The target was a DUF493 domain-containing protein from Campylobacterota.

Target sequence: MKELKDFDQKVKIEYPTIWRYKVIGENAKKTREAIESVTNRPTTITFSKQSNRGKYQSFNADIMVHSEEERENIYQELKAHKDVKMVL

Starting antibody Fv (heavy chain H: and light chain L:, each numbered sequentially): VH: QVQLVQSGAEVKKPGSSVKVSCKASGYTSKTAEVSWVRQAPGQGLEYLGIINPVSGYTNYNEKFKGRVTITADKSTSTAYMELSSLRSEDTAVYYCARNIVPTKKFPTHTLVWGQGTMVTVSS VL: DVVMTQSPLSLPVTLGQPASISCRSSQSLLHSNGFTYLYWFQQRPGQSPRRLIYKVSNRDSGVPDRFSGSGSGTDFTLKISRVEAEDVGVYYCMQNLQEPPTFGQGTKLEIK

In silico complex, binder last:
Amino acid sequence: MKELKDFDQKVKIEYPTIWRYKVIGENAKKTREAIESVTNRPTTITFSKQSNRGKYQSFNADIMVHSEEERENIYQELKAHKDVKMVL
Amino acid sequence: QVQLVQSGAEVKKPGSSVKVSCKASGYTSKTAEVSWVRQAPGQGLEYLGIINPVSGYTNYNEKFKGRVTITADKSTSTAYMELSSLRSEDTAVYYCARNIVPTKKFPTHTLVWGQGTMVTVSS
Amino acid sequence: DVVMTQSPLSLPVTLGQPASISCRSSQSLLHSNGFTYLYWFQQRPGQSPRRLIYKVSNRDSGVPDRFSGSGSGTDFTLKISRVEAEDVGVYYCMQNLQEPPTFGQGTKLEIK
Repeated sequence: MKELKDFDQKVKIEYPTIWRYKVIGENAKKTREAIESVTNRPTTITFSKQSNRGKYQSFNADIMVHSEEERENIYQELKAHKDVKMVL
Repeated sequence: QVQLVQSGAEVKKPGSSVKVSCKASGYTSKTAEVSWVRQAPGQGLEYLGIINPVSGYTNYNEKFKGRVTITADKSTSTAYMELSSLRSEDTAVYYCARNIVPTKKFPTHTLVWGQGTMVTVSS
Repeated sequence: DVVMTQSPLSLPVTLGQPASISCRSSQSLLHSNGFTYLYWFQQRPGQSPRRLIYKVSNRDSGVPDRFSGSGSGTDFTLKISRVEAEDVGVYYCMQNLQEPPTFGQGTKLEIK
């Protein structure tokens, strides 16, 4: 009579939720604009950090996502954006 | 190139419903929401609502809430706007639109519009 | 709803001359993220609308540089440095800070 707890160990994300993307680019203004261009709504953007001797800027983009598929697609569009170096 | 092709003009009686389609041809961004806007003859533009075609999330202008339903079919890249309980003041051209986000390969920043669908409501 | 008020509503202009269209919002369009959510659209006779300007002053791809946008807070301006025949149509401002997005009444630009 051992447990069914192992079956319940998966973490499930309930939607809608605010998802935080870390978006990295070389130009602060263009990186912030890229975040806004991927959403149809005003997006909360906060500075995260500067790295590589000031070459890169990092921002947190807090975006409401309505499904896992939407969450992943936003990641891919941010990653593909011409002014975005990396998305974490 | 992305094009949005809408269904043809419709003539409807008061109290009926209309469903307008908007099909994307060419490349389709999965995150771009489909927006719906209308324009009565000789009048300005009026927002109806949006759909995220991936999640099915919708947001409607409160003016039309209860009468407008926006849906999407991912398999055909088609969004739909249905307006029920039609009145003569619903006579308008109905448009769909999608934002195009610049990528490393295609650095175009624009908004693509459908050709418009005339809906006439008359007795 | 945010009310968008355009002036003038009718704008006759001589070819080659400048044109200016004003738009005022009933509340600030500045978001805490630093962006201002004001847009300009053009609709030529018999055509679908076309976005010209996003976020106050940025031209969409393919929009001629004779079009420029400016302003802040609640007061905004679209300028055409030299009007061409193809510029005939109706111009709309739009806000997208508060739901629902709302449009101005339109400014009809005519030659003469």

Every structure and binding effect described here was predicted by computation, not measured.

## Step 1: H:Y57H

H:Y57H left predicted affinity about the same. In CDR-H2, histidine lay against target H66 as tyrosine had, suggesting that either ring could serve. H:I50 also met target N40, but the starting sequence remained the working design.

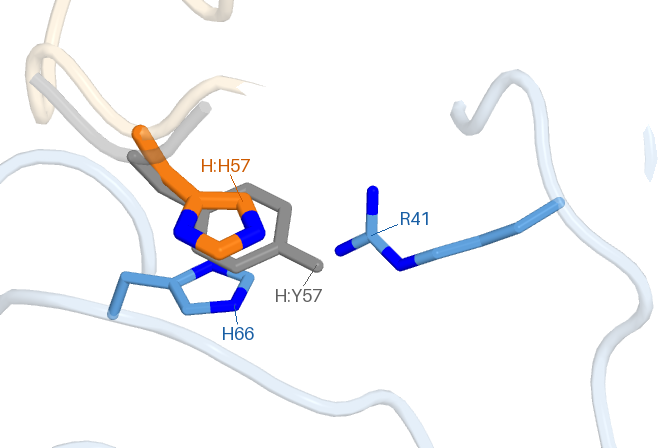
H:Y57H near target R41 and H66, with the old side chain gray, the new one orange and target residues blue. Each close-up shows one of several predicted models, with close polar atoms joined by dashes; some don't hold up in repeat predictions, and the text doesn't count them.

## Step 2: L:N33S/L:E99D

L:N33S/L:E99D was predicted to impair binding and was dropped. In CDR-L1, serine kept the backbone hydrogen bond to target R32 but lost asparagine's bonds to target E36 and the T43 backbone. In CDR-L3, aspartate lost the salt bridge to target R41. Both shorter side chains may have lacked reach, though their effects could not be separated.

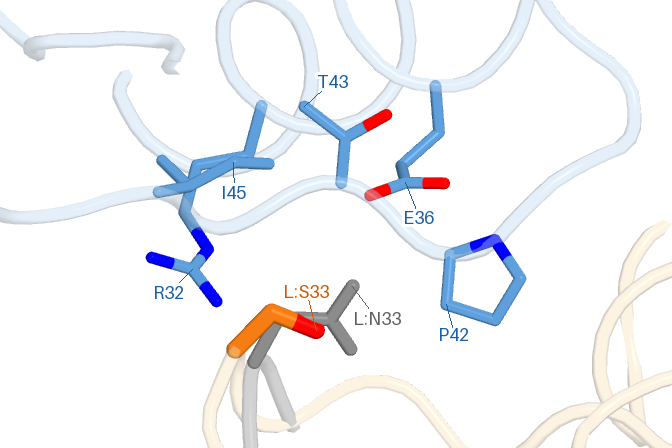
L:N33S with target R32, E36 and T43.

## Step 3: L:F35K

With L:F35K, computed binding went down sharply. The CDR-L1 phenylalanine had rested against R32, E33 and E36 on a target helix, whereas the lysine variant could not be placed reliably. Despite the nearby acids, a broad ring covering the carbon portions of these side chains probably suited the site better than a flexible cation. Phenylalanine stayed.

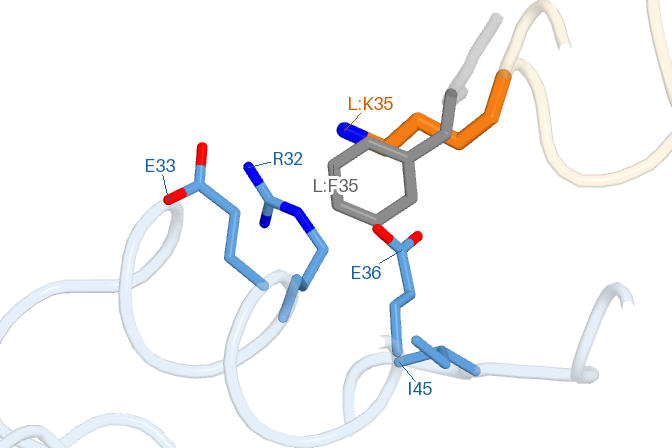
L:F35K beside target R32, E33 and E36.

## Step 4: H:S55D/L:Y54D

H:S55D/L:Y54D made little difference to predicted binding and was not kept. The CDR-H2 serine had touched target H66 and hydrogen-bonded to target E70; aspartate instead put a like charge beside that glutamate. A new bond from H:T31 to the target V38 backbone may have compensated. Framework position L:54 made no lasting target contact with either residue.

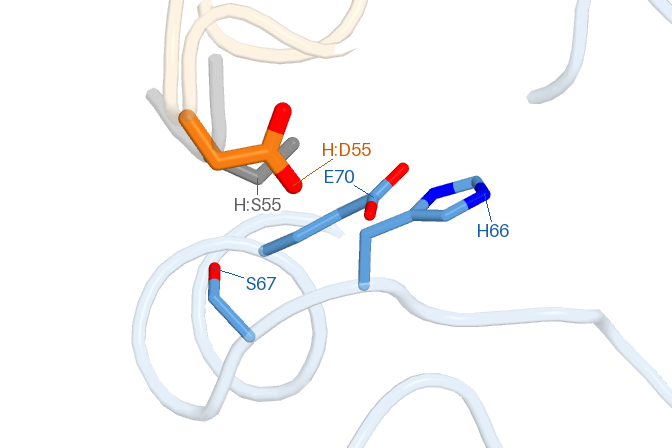
H:S55D near target H66, S67 and E70.

## Step 5: H:N52F

Predicted affinity was lower with H:N52F, so asparagine remained. This CDR-H2 residue had hydrogen-bonded to target E70, while phenylalanine leaned on target R41 and H66. The ring's contacts apparently did not make up for removing a polar partner from the carboxylate.

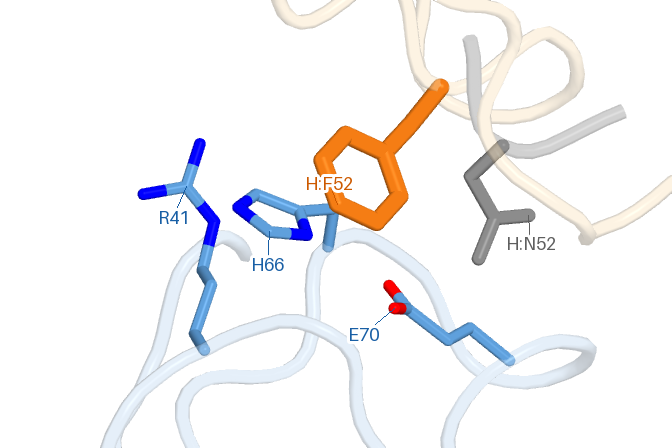
H:N52F with target R41, H66 and E70.

## Step 6: H:N52Y/L:E99D

H:N52Y/L:E99D gave a predicted loss and was discarded. Tyrosine contacted target H66, and the hydrogen bonds from H:N52 and H:S55 to target E70 disappeared. L:D99 retained the salt bridge to target R41 this time. Together with step 5, this suggested that a large ring fitted poorly at H:52.

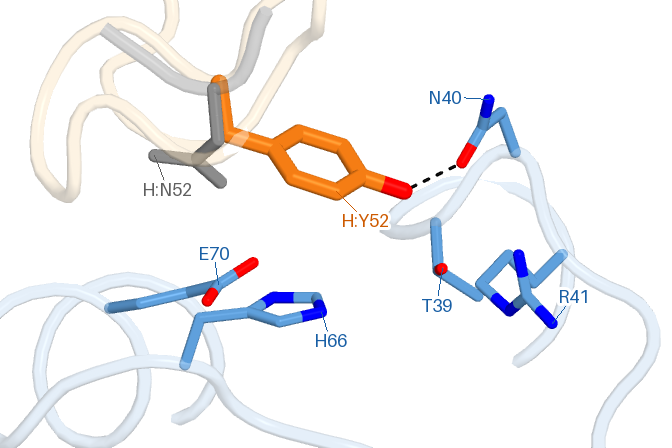
H:N52Y among target N40, R41, H66 and E70.

## Step 7: H:N59Q/H:T103W

Computed binding held roughly steady with H:N59Q/H:T103W, which was not adopted. In CDR-H2, glutamine hydrogen-bonded to target R41, which asparagine had only grazed. In CDR-H3, tryptophan sat against target A80 as threonine had, but H:K104 lost its bonds to the target backbone at K79, H81 and V84. Gains and losses may have cancelled.

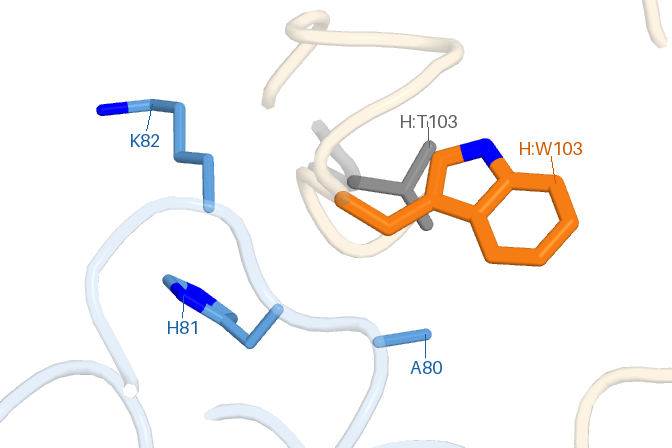
H:T103W beside target A80, H81 and K82.

## Step 8: H:P53I

H:P53I brought a large predicted gain and entered the working design. Neither residue at this CDR-H2 position made steady contact with the target. Elsewhere, the H:A32 backbone gained a hydrogen bond to target E77, H:E33 bonded to the target N40 backbone, and H:I50 settled against that same asparagine. H:S29 lost its bond to target E77, while H:K30 and H:T31 lost contact with target N73. Proline restricts the backbone, so replacing it plausibly let CDR-H2 and neighbouring CDR-H1 sit more favorably.

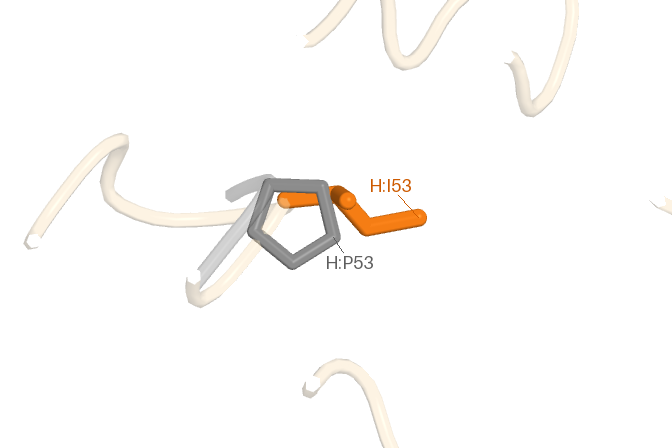
H:P53I, with no target residue near enough to be drawn.

## Step 9: H:E33Y/L:E99Y

The modelled interface improved with H:E33Y/L:E99Y, and both substitutions were carried forward. In CDR-H1, tyrosine gave up glutamate's hydrogen bonds to target N40 but spread across target T39 and N40. L:Y99 stayed against target R41 without the salt bridge, and L:N96 lost a bond to the target N40 backbone. Aromatic cover seemed to suit this target loop, although neither tyrosine could be credited alone.

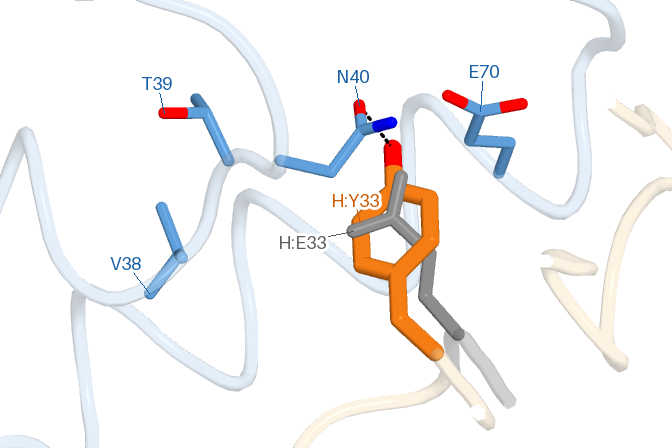
H:E33Y near target T39, N40 and E70.

## Step 10: H:Y33D/H:Y57F

H:Y33D/H:Y57F lowered predicted affinity and was set aside. Aspartate touched target N40 but no longer reached T39, and L:N96 lost a hydrogen bond to target R41. Phenylalanine preserved the contact with target H66. Reduced cover at H:33 was therefore the likelier cause, though it was not isolated.

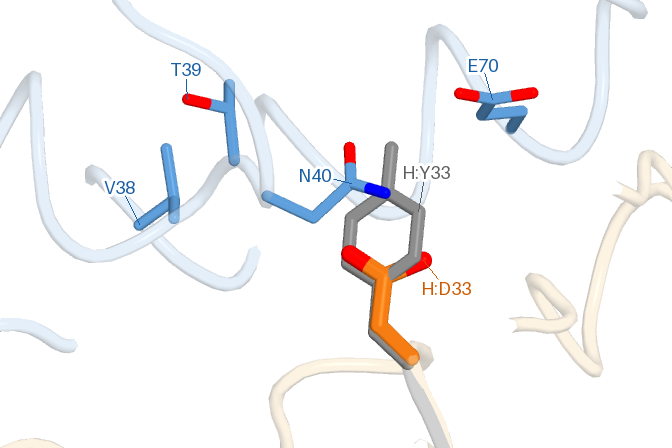
H:Y33D with target T39, N40 and E70.

## Step 11: H:P107D

H:P107D was about neutral for predicted binding, and proline stayed. Aspartate kept this CDR-H3 position's contact with target K82 and added a salt bridge to it. The cost of stripping water from the charges may have offset their attraction.

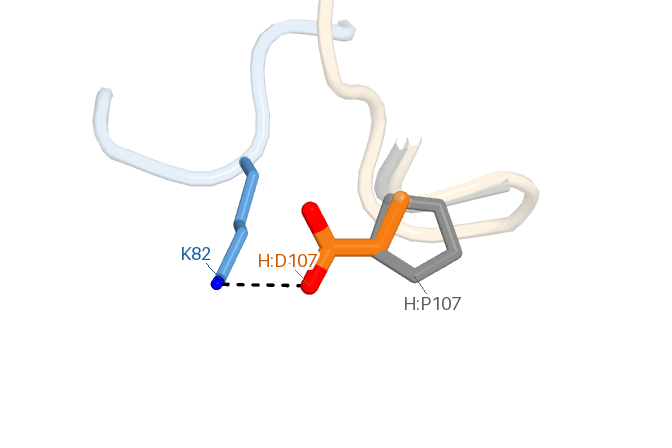
H:P107D beside target K82.

## Step 12: H:V101L/L:N33Y

The modelled interface deteriorated with H:V101L/L:N33Y, so neither was retained. In CDR-H3, leucine kept valine's contact with target S37 and reached target E77, while H:K104 gained contact with target K82. L:Y33 lay against target T44 and I45 but lacked asparagine's hydrogen bonds to target R32 and T43. As in step 2, lost polar bonds at L:33 offered a plausible but unproven explanation.

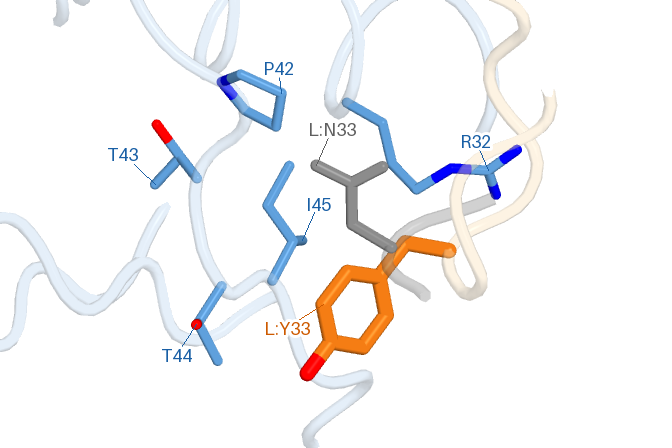
L:N33Y among target R32, T43, T44 and I45.

## Step 13: L:N58S

Predicted affinity scarcely moved with L:N58S, and the working design stood. The CDR-L2 asparagine had only brushed target K29 and E33, and serine brushed just the latter, consistent with a peripheral position.

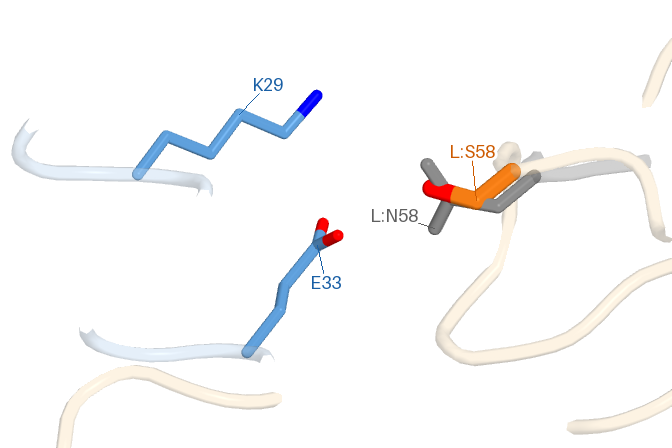
L:N58S near target K29 and E33.

## Step 14: H:V54N

Computed binding went down with H:V54N, and valine was kept. It had nestled from CDR-H2 against E69, E70 and N73 on a target helix, whereas asparagine merely skimmed E69 and N73. Target E70 gained a hydrogen bond from H:Y33 but lost its contact with H:N52 and its bond to H:S55. Looser packing along this helix probably explained the loss.

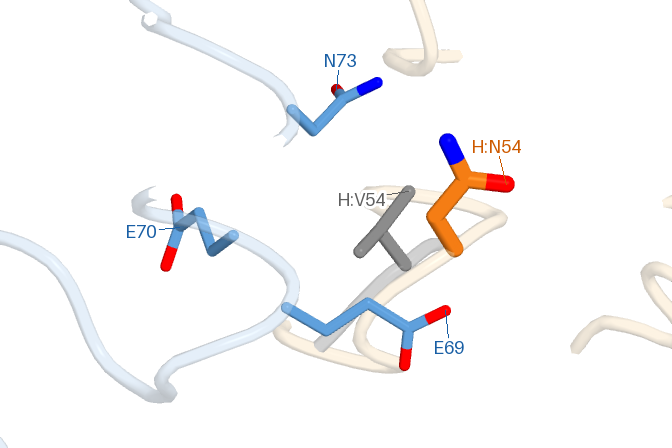
H:V54N with target E69, E70 and N73.

## Step 15: H:K30L

H:K30L was predicted to improve binding and joined the working design. In CDR-H1, lysine and leucine alike made only glancing contact with target E77. H:K104 gained contact with target K82, but the contacts did not clearly explain the result.

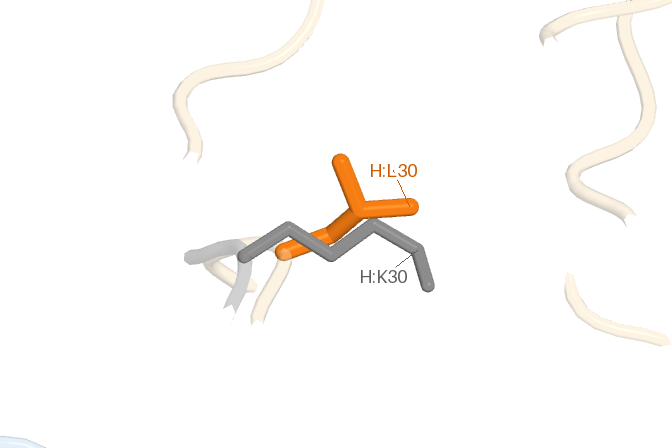
H:K30L, with no target residue close enough to appear.

## Step 16: H:V54R

H:V54R left computed binding essentially level and was not taken up. Arginine kept valine's contacts with target E69 and N73, reached E70 and formed a salt bridge with E69. H:V101 shifted from target S37 to H81. Unlike asparagine, arginine's long side chain apparently preserved the packing, though the added charge brought no evident benefit.

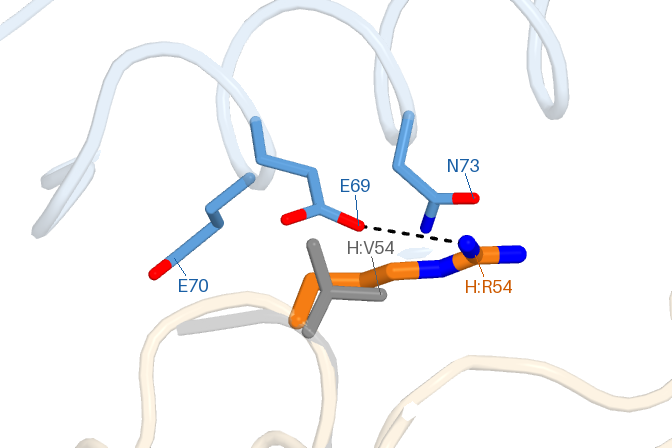
H:V54R beside target E69, E70 and N73.

## What the target favored

The best design carried H:K30L/H:E33Y/H:P53I/L:E99Y. Its predicted affinity was far higher than that of the start, and its interface was modelled with confidence.

Final sequence: VH: QVQLVQSGAEVKKPGSSVKVSCKASGYTSLTAYVSWVRQAPGQGLEYLGIINIVSGYTNYNEKFKGRVTITADKSTSTAYMELSSLRSEDTAVYYCARNIVPTKKFPTHTLVWGQGTMVTVSS VL: DVVMTQSPLSLPVTLGQPASISCRSSQSLLHSNGFTYLYWFQQRPGQSPRRLIYKVSNRDSGVPDRFSGSGSGTDFTLKISRVEAEDVGVYYCMQNLQYPPTFGQGTKLEIK

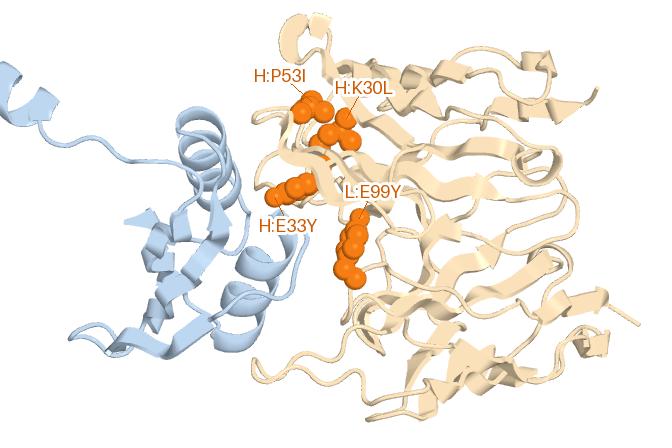
The final complex, with the target pale blue, the binder pale orange and side chains that differ from the start as orange spheres.

On the light chain, the predictions most clearly favored phenylalanine over lysine at L:35, against target R32, E33 and E36, with L:Y37 and L:K55 also engaging E36. Paired substitutions suggested keeping a hydrogen-bonding asparagine at L:33 and placing tyrosines at H:33 and L:99 over the target loop from T39 to R41.

On the heavy chain, they favored a small polar residue at H:52 near target E70, and a side chain at H:54 able to lie along target E69 and N73, such as valine or arginine. Isoleucine at H:53 and leucine at H:30 were preferred despite little or no direct contact. CDR-H3 covered target A80 to K82 and tolerated the changes tried at H:103 and H:107.

The predictions argued against lysine at L:35, aromatic rings at H:52, proline at H:53 and asparagine at H:54. Adding a salt bridge was not enough by itself to raise predicted affinity.